# Side-chain preferences at the surface of a tyrosine recombinase domain

The target is a protein containing a tyrosine recombinase domain, and the sequence studied may represent only one domain of it. The site is a largely helical surface, bordered by loops and a short strand, that mixes nonpolar and charged side chains. The binder is a 73-residue minibinder. Nothing here is measured: both the structures and the effects of mutations are computed predictions.

Target sequence: MNAILTVTEFDRIRRNLEQVSDTWADLWTLLSLTRLRVTQLLRCRYQDINEGIISLPGHGGVNEQQLTLSYTALAIISHRRKRHPFDIFLFQSHSRRVSPPQGPVTLIAFNTALKRASRGATHKTVSSRSALWVTTVTRRATG

Starting binder: QSFFFLFGSPPETEEEEDEALDFLLRLFARLKGDSDADAAVAALSPEERAEYKAEFREEANGDGEAFVKKLLQ

The predicted pose of the binder on its target:
């Protein structure tokens, strides 16, 4: 069962990730803004985005789809493009351990960073899918 | 597309609005290049913050274009 995070918990995790890498902070935020699976986002390239629409290839029982990006998502992507003008992937690895051309950062590396970032932000068990379930609901009665 | 559906549901109380607004203010402070987003948000005058909150409410059911443009100024 994926944890349900408050906005405050979500932002604490984002800020903890940011202290490690703005790539992790942005990936975490875009998971929430796009509601895509992390593996879909890791495969995204700048060339796949045209006029605010990202084209996603089919993968496992999921068909090809297009997704309209919110203005907040576009702001993040634009900022990353300016900082990394030669990257192909939205979340390209810049690890010196990998010979060019580098692929995206790995799911394993992200999950490791996320586990560490969540320990200081929430008592809940957090995974990359927790970005889908952000709510202000902690002030509401259940039911 | 409503910006608030990003968080599962729109904020319903003033406290929930403040949490969502704080998130956006910190995020956009970083996107504007501030090295300390907490300090940048804390530096807002009460009047500046109230203006952001009013526009946040206005854009709650819209696509957020005007609000995002304001945050990036």
């Amino acid at each position: 069962m994926n944890a349900i995070l408050t906005v405050t918990e979500f932002d604490r995790i984002r800020r903890n990730l940011e202290q490690v890498s703005d790539t992790w902070a942005d990936l975490w935020t875009l998971l929430s803004l796009t509601r895509l699976r992390v593996t879909q986002l890791l495969r995204c390239r700048y060339q796949d985005i045209n006029e605010g629409i990202i084209s996603l290839p089919g993968h496992g029982g999921v068909n090809e789809q297009q997704l309209t990006l919110s203005y907040t998502a576009l702001a993040i992507i634009s900022h990353r493009r300016k900082r990394h003008p030669f990257d192909i992937f939205l979340f390209q690895s810049h690890s010196r351990r990998v010979s060019p051309p580098q692929g995206p950062v790995t799911l394993i590396a992200f999950n490791t960073a996320l586990k560490r970032a969540s320990r200081g932000a929430t008592h809940k068990t957090v995974s990359s899918r927790s970005a889908l379930w952000v709510t202000t609901v902690t002030r509401r009665a259940t039911g | 597309q409503s910006f608030f559906f990003l968080f599962g549901s729109p904020p319903e109380t003033e406290e929930e609005e403040d949490e969502a607004l704080d998130f956006l203010l910190r995020l956009f402070a970083r996107l504007k290049g501030d090295s300390d987003a907490d300090a940048a948000v804390a530096a807002l005058s009460p009047e500046e913050r109230a203006e952001y909150k009013a526009e946040f409410r206005e854009e709650a059911n819209g696509d957020g274009e005007a609000f995002v443009k304001k945050l990036l100024q």

In the starting model, helix 1 of the binder lies across the target's helices, its N-terminal loop reaches the target's Ser32 and the stretch from Val134 to Arg140, and helix 4 meets the target's Tyr71. Each variant is built from the running best and compared with it. Mutations always refer to the binder.

## Helix 1 and the N-terminal loop

Leu27Asp, in helix 1, makes the modelled interaction much weaker. The leucine rests against the target's Ile76, whereas the aspartate variant cannot be placed on the target with confidence. A likely cause is the cost of stripping water from a carboxylate to set it against a nonpolar side chain. The starting design remains the running best.

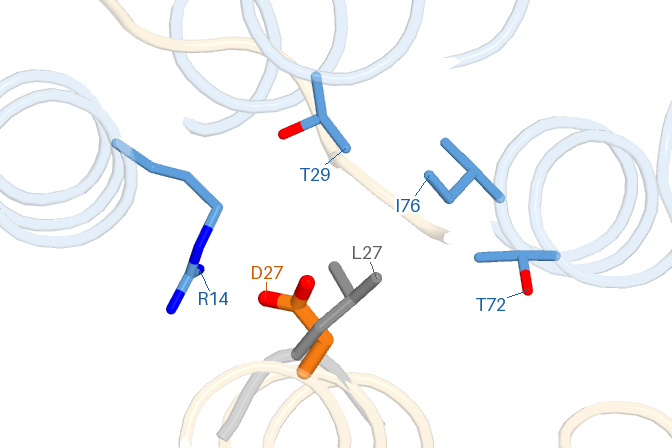
Leu27Asp, laid onto the earlier design's pose near the target's Arg14, Thr29, Thr72 and Ile76, with the old side chain gray, the new one orange and target residues blue, as in all close-ups. Throughout, dashed lines are the polar contacts of just the one model drawn; the text follows the consensus of the predictions, so the two can differ.

Leu6Gly, in the N-terminal loop, has a positive predicted effect and becomes the running best. The leucine lies against the target's Ser32 and Leu33, with a backbone hydrogen bond to Ser32, while glycine only grazes these residues and Arg35. Losing contacts does not explain a gain, although glycine's flexibility may let the loop settle more comfortably.

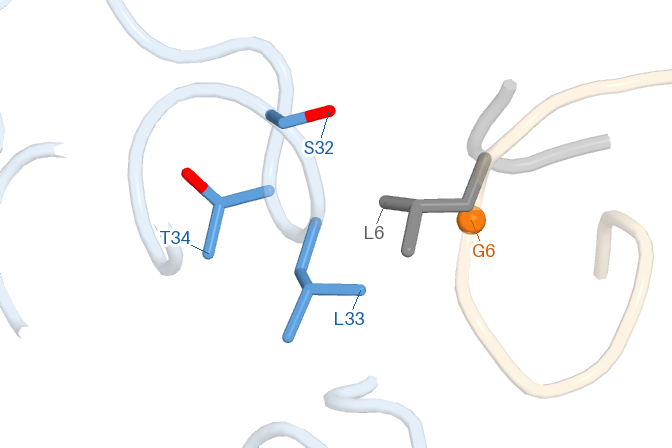
Leu6Gly beside the target's Ser32, Leu33 and Thr34.

With Arg30Ser, in helix 1, the modelled interaction weakens, and the mutation is dropped. The arginine forms salt bridges with the target's Glu18 and Asp22. Serine, short and neutral, makes only glancing contact with Arg14 and Glu18. The binder's Glu19, Leu27 and Leu31 find new contacts, but these apparently do not make up for the lost charge pairing and a looser fit of Phe7 and Glu12.

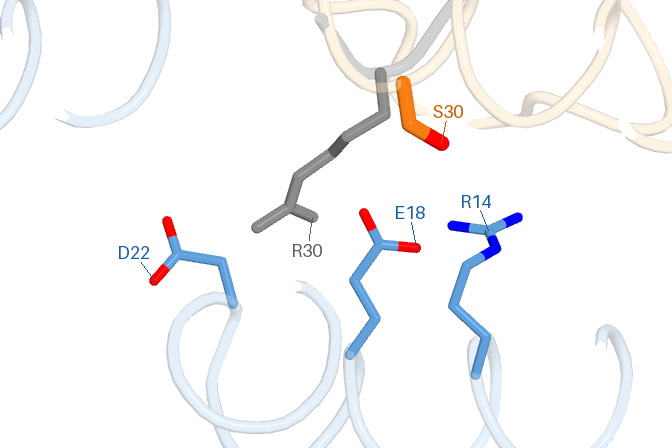
Arg30Ser with the target's Arg14, Glu18 and Asp22.

The predicted effect of Glu12Ile+Arg30Gln+Leu31Gln+Asp38Glu is strongly negative, and the set is discarded. No reliable complex emerges, so only the old contacts can be read. The binder's Glu12 pairs with the target's Arg139, Arg30 with Glu18 and Asp22, and Asp38 with Arg15, while Leu31 sits against Ala75, Ile76 and His79. The variant neutralizes two paired charges and makes a nonpolar contact residue polar, but the blame cannot be divided among the mutations.

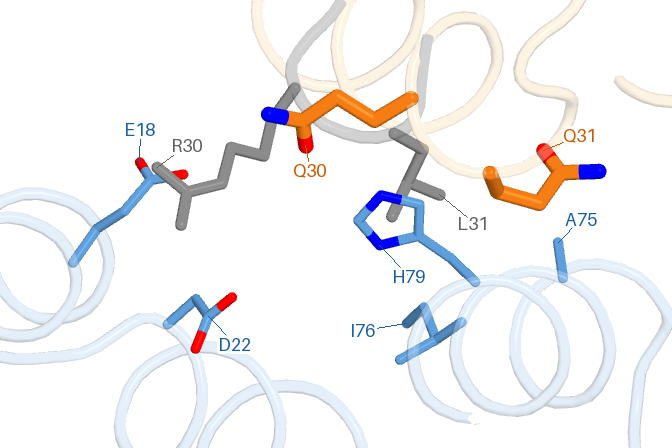
Leu31Gln and Arg30Gln with the target's Glu18, Asp22, Ala75, Ile76 and His79.

## Helix 2, the N-terminus and helix 4

Ala37Ser leaves the modelled interaction essentially unchanged and is not adopted. Neither residue at this helix 2 position keeps any contact with the target, so the added hydroxyl has no partner there.

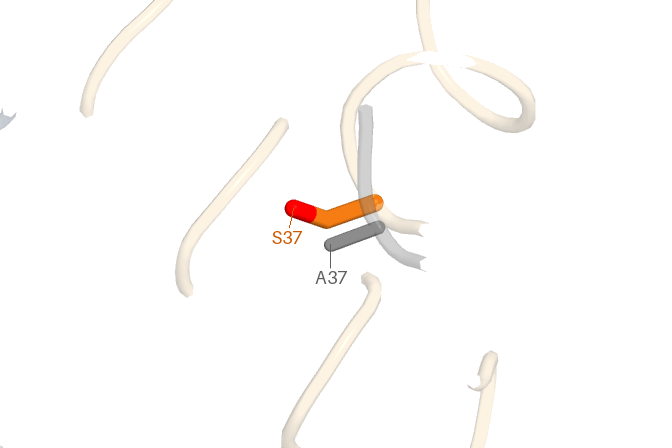
Ala37Ser, with no target residue close enough to be drawn.

The modelled interaction grows stronger with Phe5Ala, which joins Leu6Gly in the running best. The phenylalanine leans on the target's Thr136, whereas alanine brushes Leu33 and Arg35. The binder's Gln1 also gains contact with the target's Leu69, and Phe7 leaves Thr136. These shifts suggest that removing the ring lets the N-terminal loop rearrange, since alanine itself touches very little.

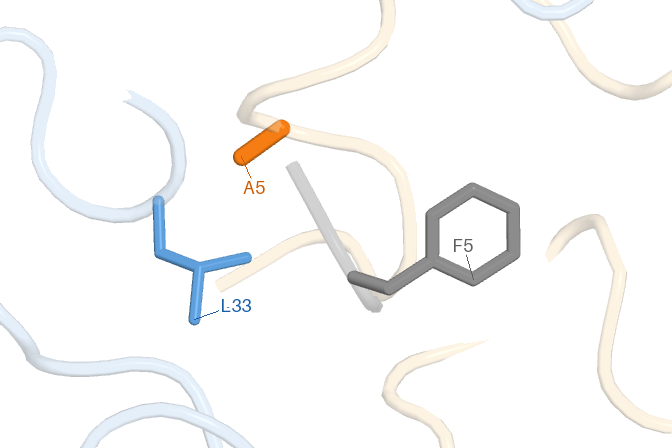
Phe5Ala near the target's Leu33, with the old binder laid onto the new pose.

For Glu65Lys, in helix 4, the predicted effect is negative, and the running best stands. Glutamate both lies against the target's Tyr71 and hydrogen-bonds to it. Lysine keeps the packing but not the bond, plausibly because it cannot accept one from the tyrosine hydroxyl. Farther away, the binder's Phe4 and Glu16 lose contact with the target's Thr136 and Thr138, respectively.

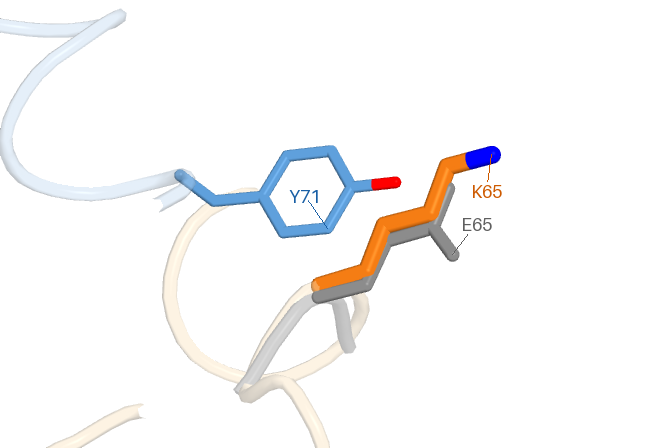
Glu65Lys next to the target's Tyr71.

## Nonpolar contacts in the loop and helix 1

Phe3Val+Ala5Lys+Pro11Leu+Leu31Phe greatly weakens the modelled interaction and is rejected. In helix 1, Phe31 meets the same target residues as the leucine: Ala75, Ile76 and His79. In the loop, positions 3 and 5 remain marginal contacts, but position 11 moves from the target's Thr136 to Val7, and the binder's Gln1 lets go of Thr68, Leu69 and Ser70. A displaced loop, perhaps missing the rigidity of proline, is one interpretation, though no mutation is tested alone.

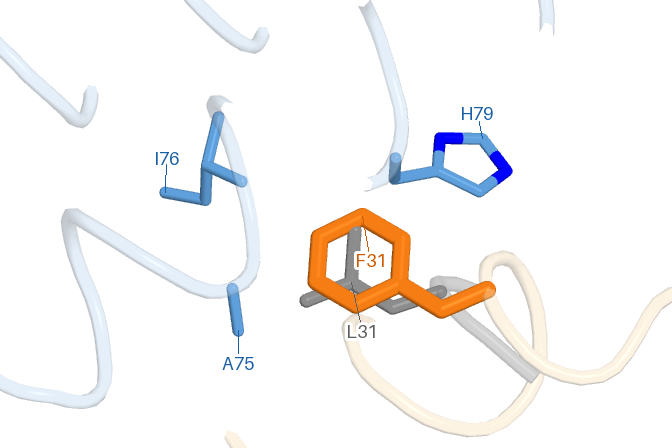
Leu31Phe against the target's Ala75, Ile76 and His79.

Ser2Lys+Phe7Tyr+Pro11His+Asp63Tyr has a large negative predicted effect and is not carried forward. The binder's Phe7 nestles among the target's Val7, Phe10 and Val134, but tyrosine lies against Leu33 instead, possibly because its hydroxyl suits that nonpolar cluster poorly. Positions 2, 11 and 63 lose their respective contacts with the target's Ser70, Thr136 and Tyr71, and Gln1 again detaches. The binder's Glu16 and Glu19 gain contacts, apparently too little to offset losses that may have several causes.

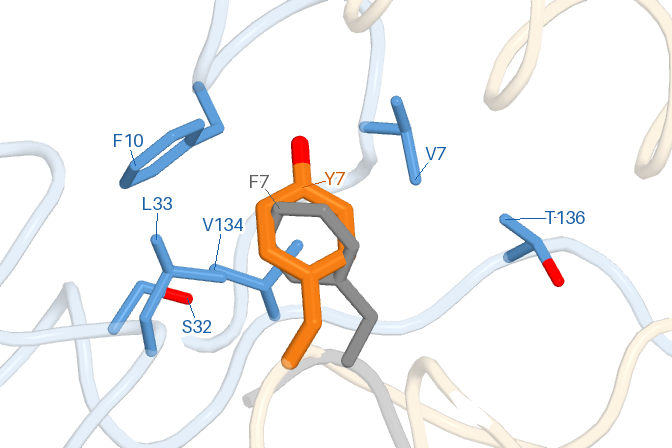
Phe7Tyr with the target's Val7, Phe10, Ser32, Leu33, Val134 and Thr136.

Under Phe28Tyr+Leu31His+Gly64Ser+Leu72Lys, the modelled interaction becomes far weaker, so the running best is retained. The model finds no dependable binding arrangement. Beforehand, the binder's Phe28 and Leu31 together cover the target's Thr72, Ala75, Ile76 and His79, while its Gly64 and Leu72 only skim the site. Every replacement adds polarity, which could hinder packing on this face or disturb the binder's own fold.

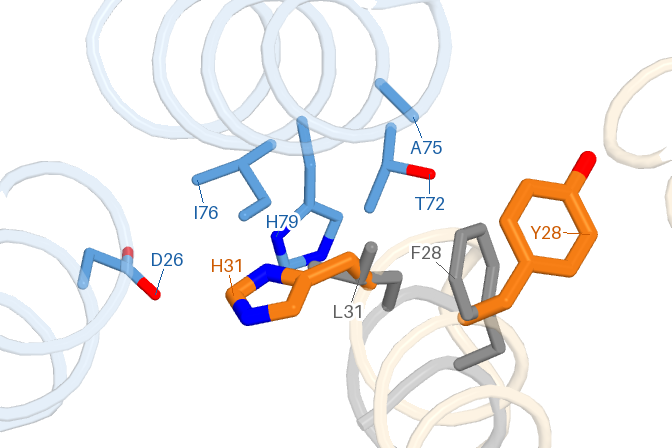
Leu31His and Phe28Tyr with the target's Asp26, Thr72, Ala75, Ile76 and His79.

## The charged patches and the Ile76 face

The charge reversal Glu12Arg is negative in its predicted effect and is set aside. This loop glutamate touches the target's Val137 and forms salt bridges with Arg139 and Arg140. Arginine retains only a faint contact with Val137 and is probably repelled by the former partners. The binder's Gln1, Phe4 and Ser9 also lose contacts, suggesting that the glutamate helps position the loop.

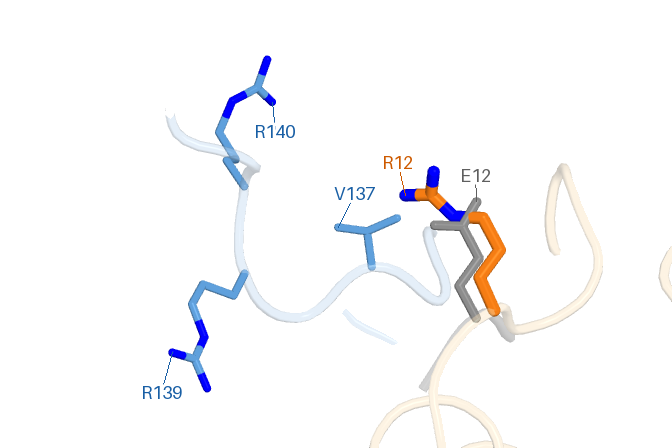
Glu12Arg near the target's Val137, Arg139 and Arg140.

Arg30Ser, now made in a design that also carries Phe5Ala, weakens the modelled interaction sharply and is again dropped. Here the arginine pairs with the target's Glu18 and Asp26, despite lying near the like-charged Arg14. Serine hydrogen-bonds to Arg14 and Glu18, and the binder's Leu27 and Leu31 gain contacts, while Gln1, Phe4 and Ser9 lose some. In both backgrounds, a small polar residue seems a poor substitute for a long cation that reaches the acidic patch.

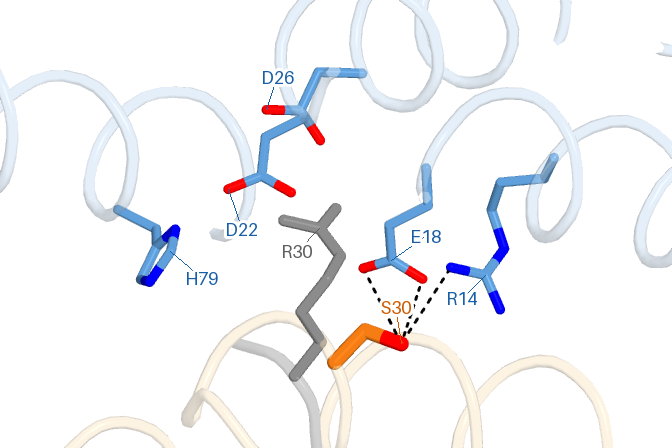
Arg30Ser with the target's Arg14, Glu18, Asp22, Asp26 and His79.

A much weaker modelled interaction follows from Phe3Met+Glu19Asp+Leu27Ile+Leu31Lys, and none of these mutations is kept. The variant's position on the target is too uncertain to describe. The binder's Phe3 and Glu19 are peripheral in the running best, whereas Leu27 and Leu31 both press on the target's Ile76. Placing a lysine charge there is a plausible cause, though the branching of isoleucine could also spoil the fit.

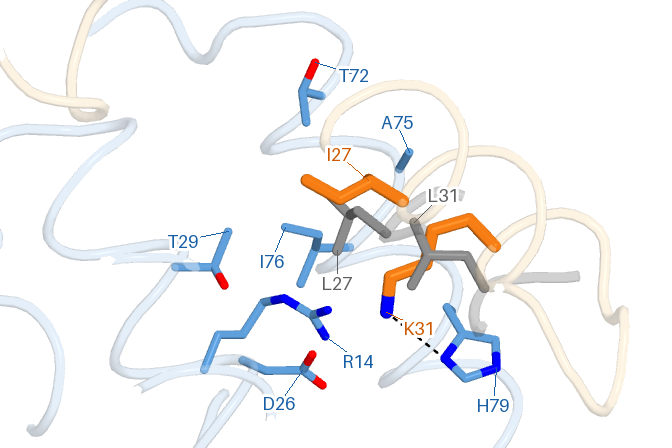
Leu31Lys and Leu27Ile with the target's Arg14, Asp26, Thr29, Thr72, Ala75, Ile76 and His79.

## The target's Val134 to Arg140 stretch and Thr72

Gly8Asp+Leu24Tyr+Ala37Ser+Glu65Lys strengthens the modelled interaction, and all four mutations enter the running best. Gly8 hardly reaches the target's Val134. Asp8 makes a backbone-to-backbone hydrogen bond with it, hydrogen-bonds to Thr135 and the backbone of Thr136, and forms a salt bridge with Arg140. In helix 1, Tyr24 reaches the target's Thr72, where leucine has no lasting contact. Ser37 stays clear of the target, and Lys65 again lacks the hydrogen bond to Tyr71.

Since Ala37Ser alone is neutral and Glu65Lys alone is negative in the predictions, the gain probably comes from Asp8, Tyr24 or both. The contacts point toward Asp8, but no variant isolates it.

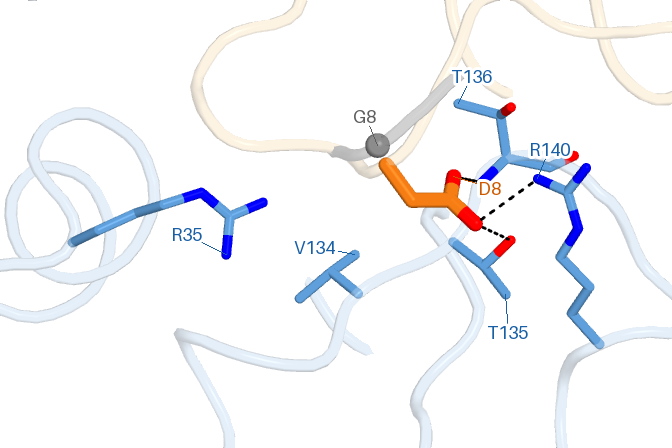
Gly8Asp with the target's Arg35, Val134, Thr135, Thr136 and Arg140.

With Glu12Leu the predicted effect is negative, and glutamate stays. Leucine gives up the salt bridges to the target's Arg139 and Arg140 and does not even keep the contact with Val137. The binder's Asp8 loses its backbone bond to Val134, and Gln1 and Phe7 also lose contacts. Because neutral and positive replacements both fare worse, the negative charge appears to be what matters.

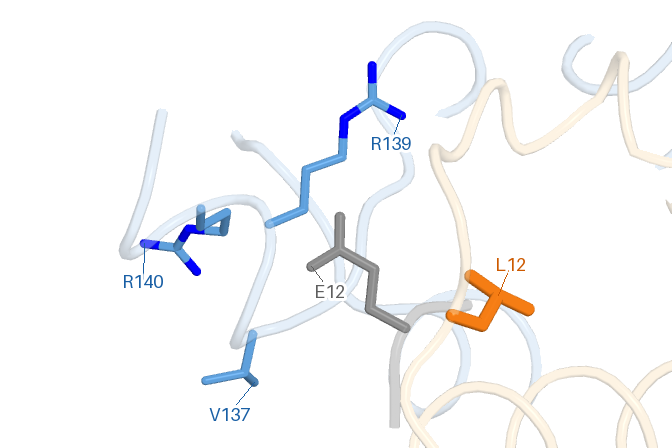
Glu12Leu near the target's Val137, Arg139 and Arg140.

Tyr24Phe makes no appreciable difference to the modelled interaction, so tyrosine is retained. Both rings rest on the target's Thr72, which suggests that the hydroxyl is dispensable.

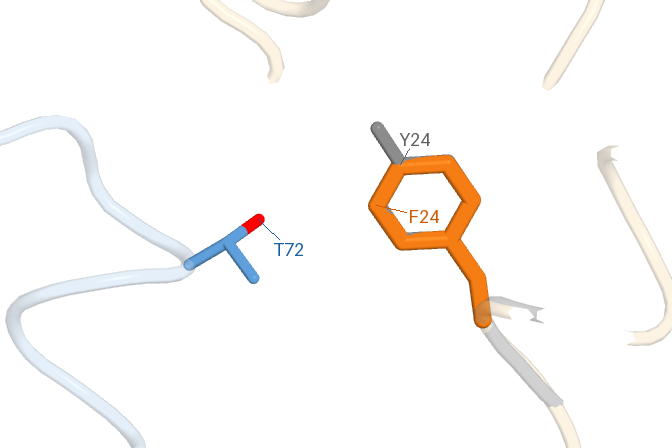
Tyr24Phe against the target's Thr72.

## The resulting interface

The best design overall carries Phe5Ala+Leu6Gly+Gly8Asp+Leu24Tyr+Ala37Ser+Glu65Lys. Its modelled interaction is much stronger than that of the starting design, and its interface is predicted with confidence.

Final binder: QSFFAGFDSPPETEEEEDEALDFYLRLFARLKGDSDSDAAVAALSPEERAEYKAEFREEANGDGKAFVKKLLQ

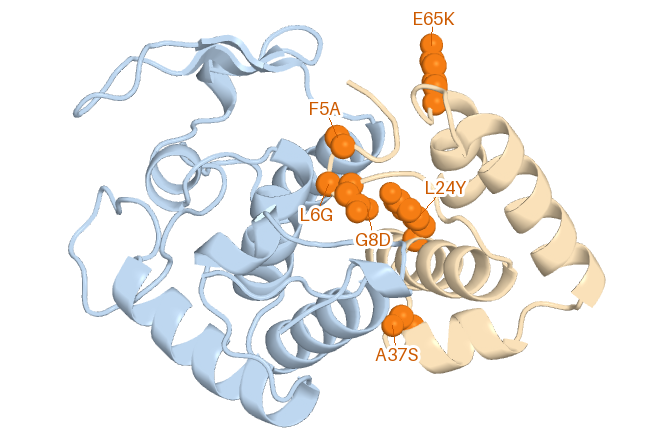
The whole final complex, with the target pale blue, the binder pale orange and the side chains that differ from the start as orange spheres.

The predictions favor a nonpolar face on helix 1, with the binder's Leu27, Phe28 and Leu31 covering the target's Thr72, Ala75, Ile76 and His79. Either tyrosine or phenylalanine serves at position 24. Beside this face, they favor arginine at binder position 30, reaching the target's Glu18 and Asp26. The binder's Phe23 on the target's Val7 and Phe10, Arg26 on Asp11, and Asp38 on Arg15 persist from the start, though none is tested alone.

In the binder's N-terminal loop, the predictions favor small residues at positions 5 and 6, whose backbones hydrogen-bond to the target's Arg35 and Ser32 in the final model. They also favor acidic residues facing the target's Arg139 and Arg140, clearly at position 12 and probably at position 8. Phe7 and Pro11 appear worth keeping, on the evidence of combined mutations only. Against the target's Tyr71, glutamate at binder position 65 is preferred in the direct comparison, even though the final design carries lysine.

The changes to avoid, according to the predictions, are a negative charge at binder position 27, serine in place of Arg30, and loss of the acid at position 12. Polar or charged residues at position 31 are also suspect, since every variant containing one lacks a credible modelled complex, although each carries other mutations too.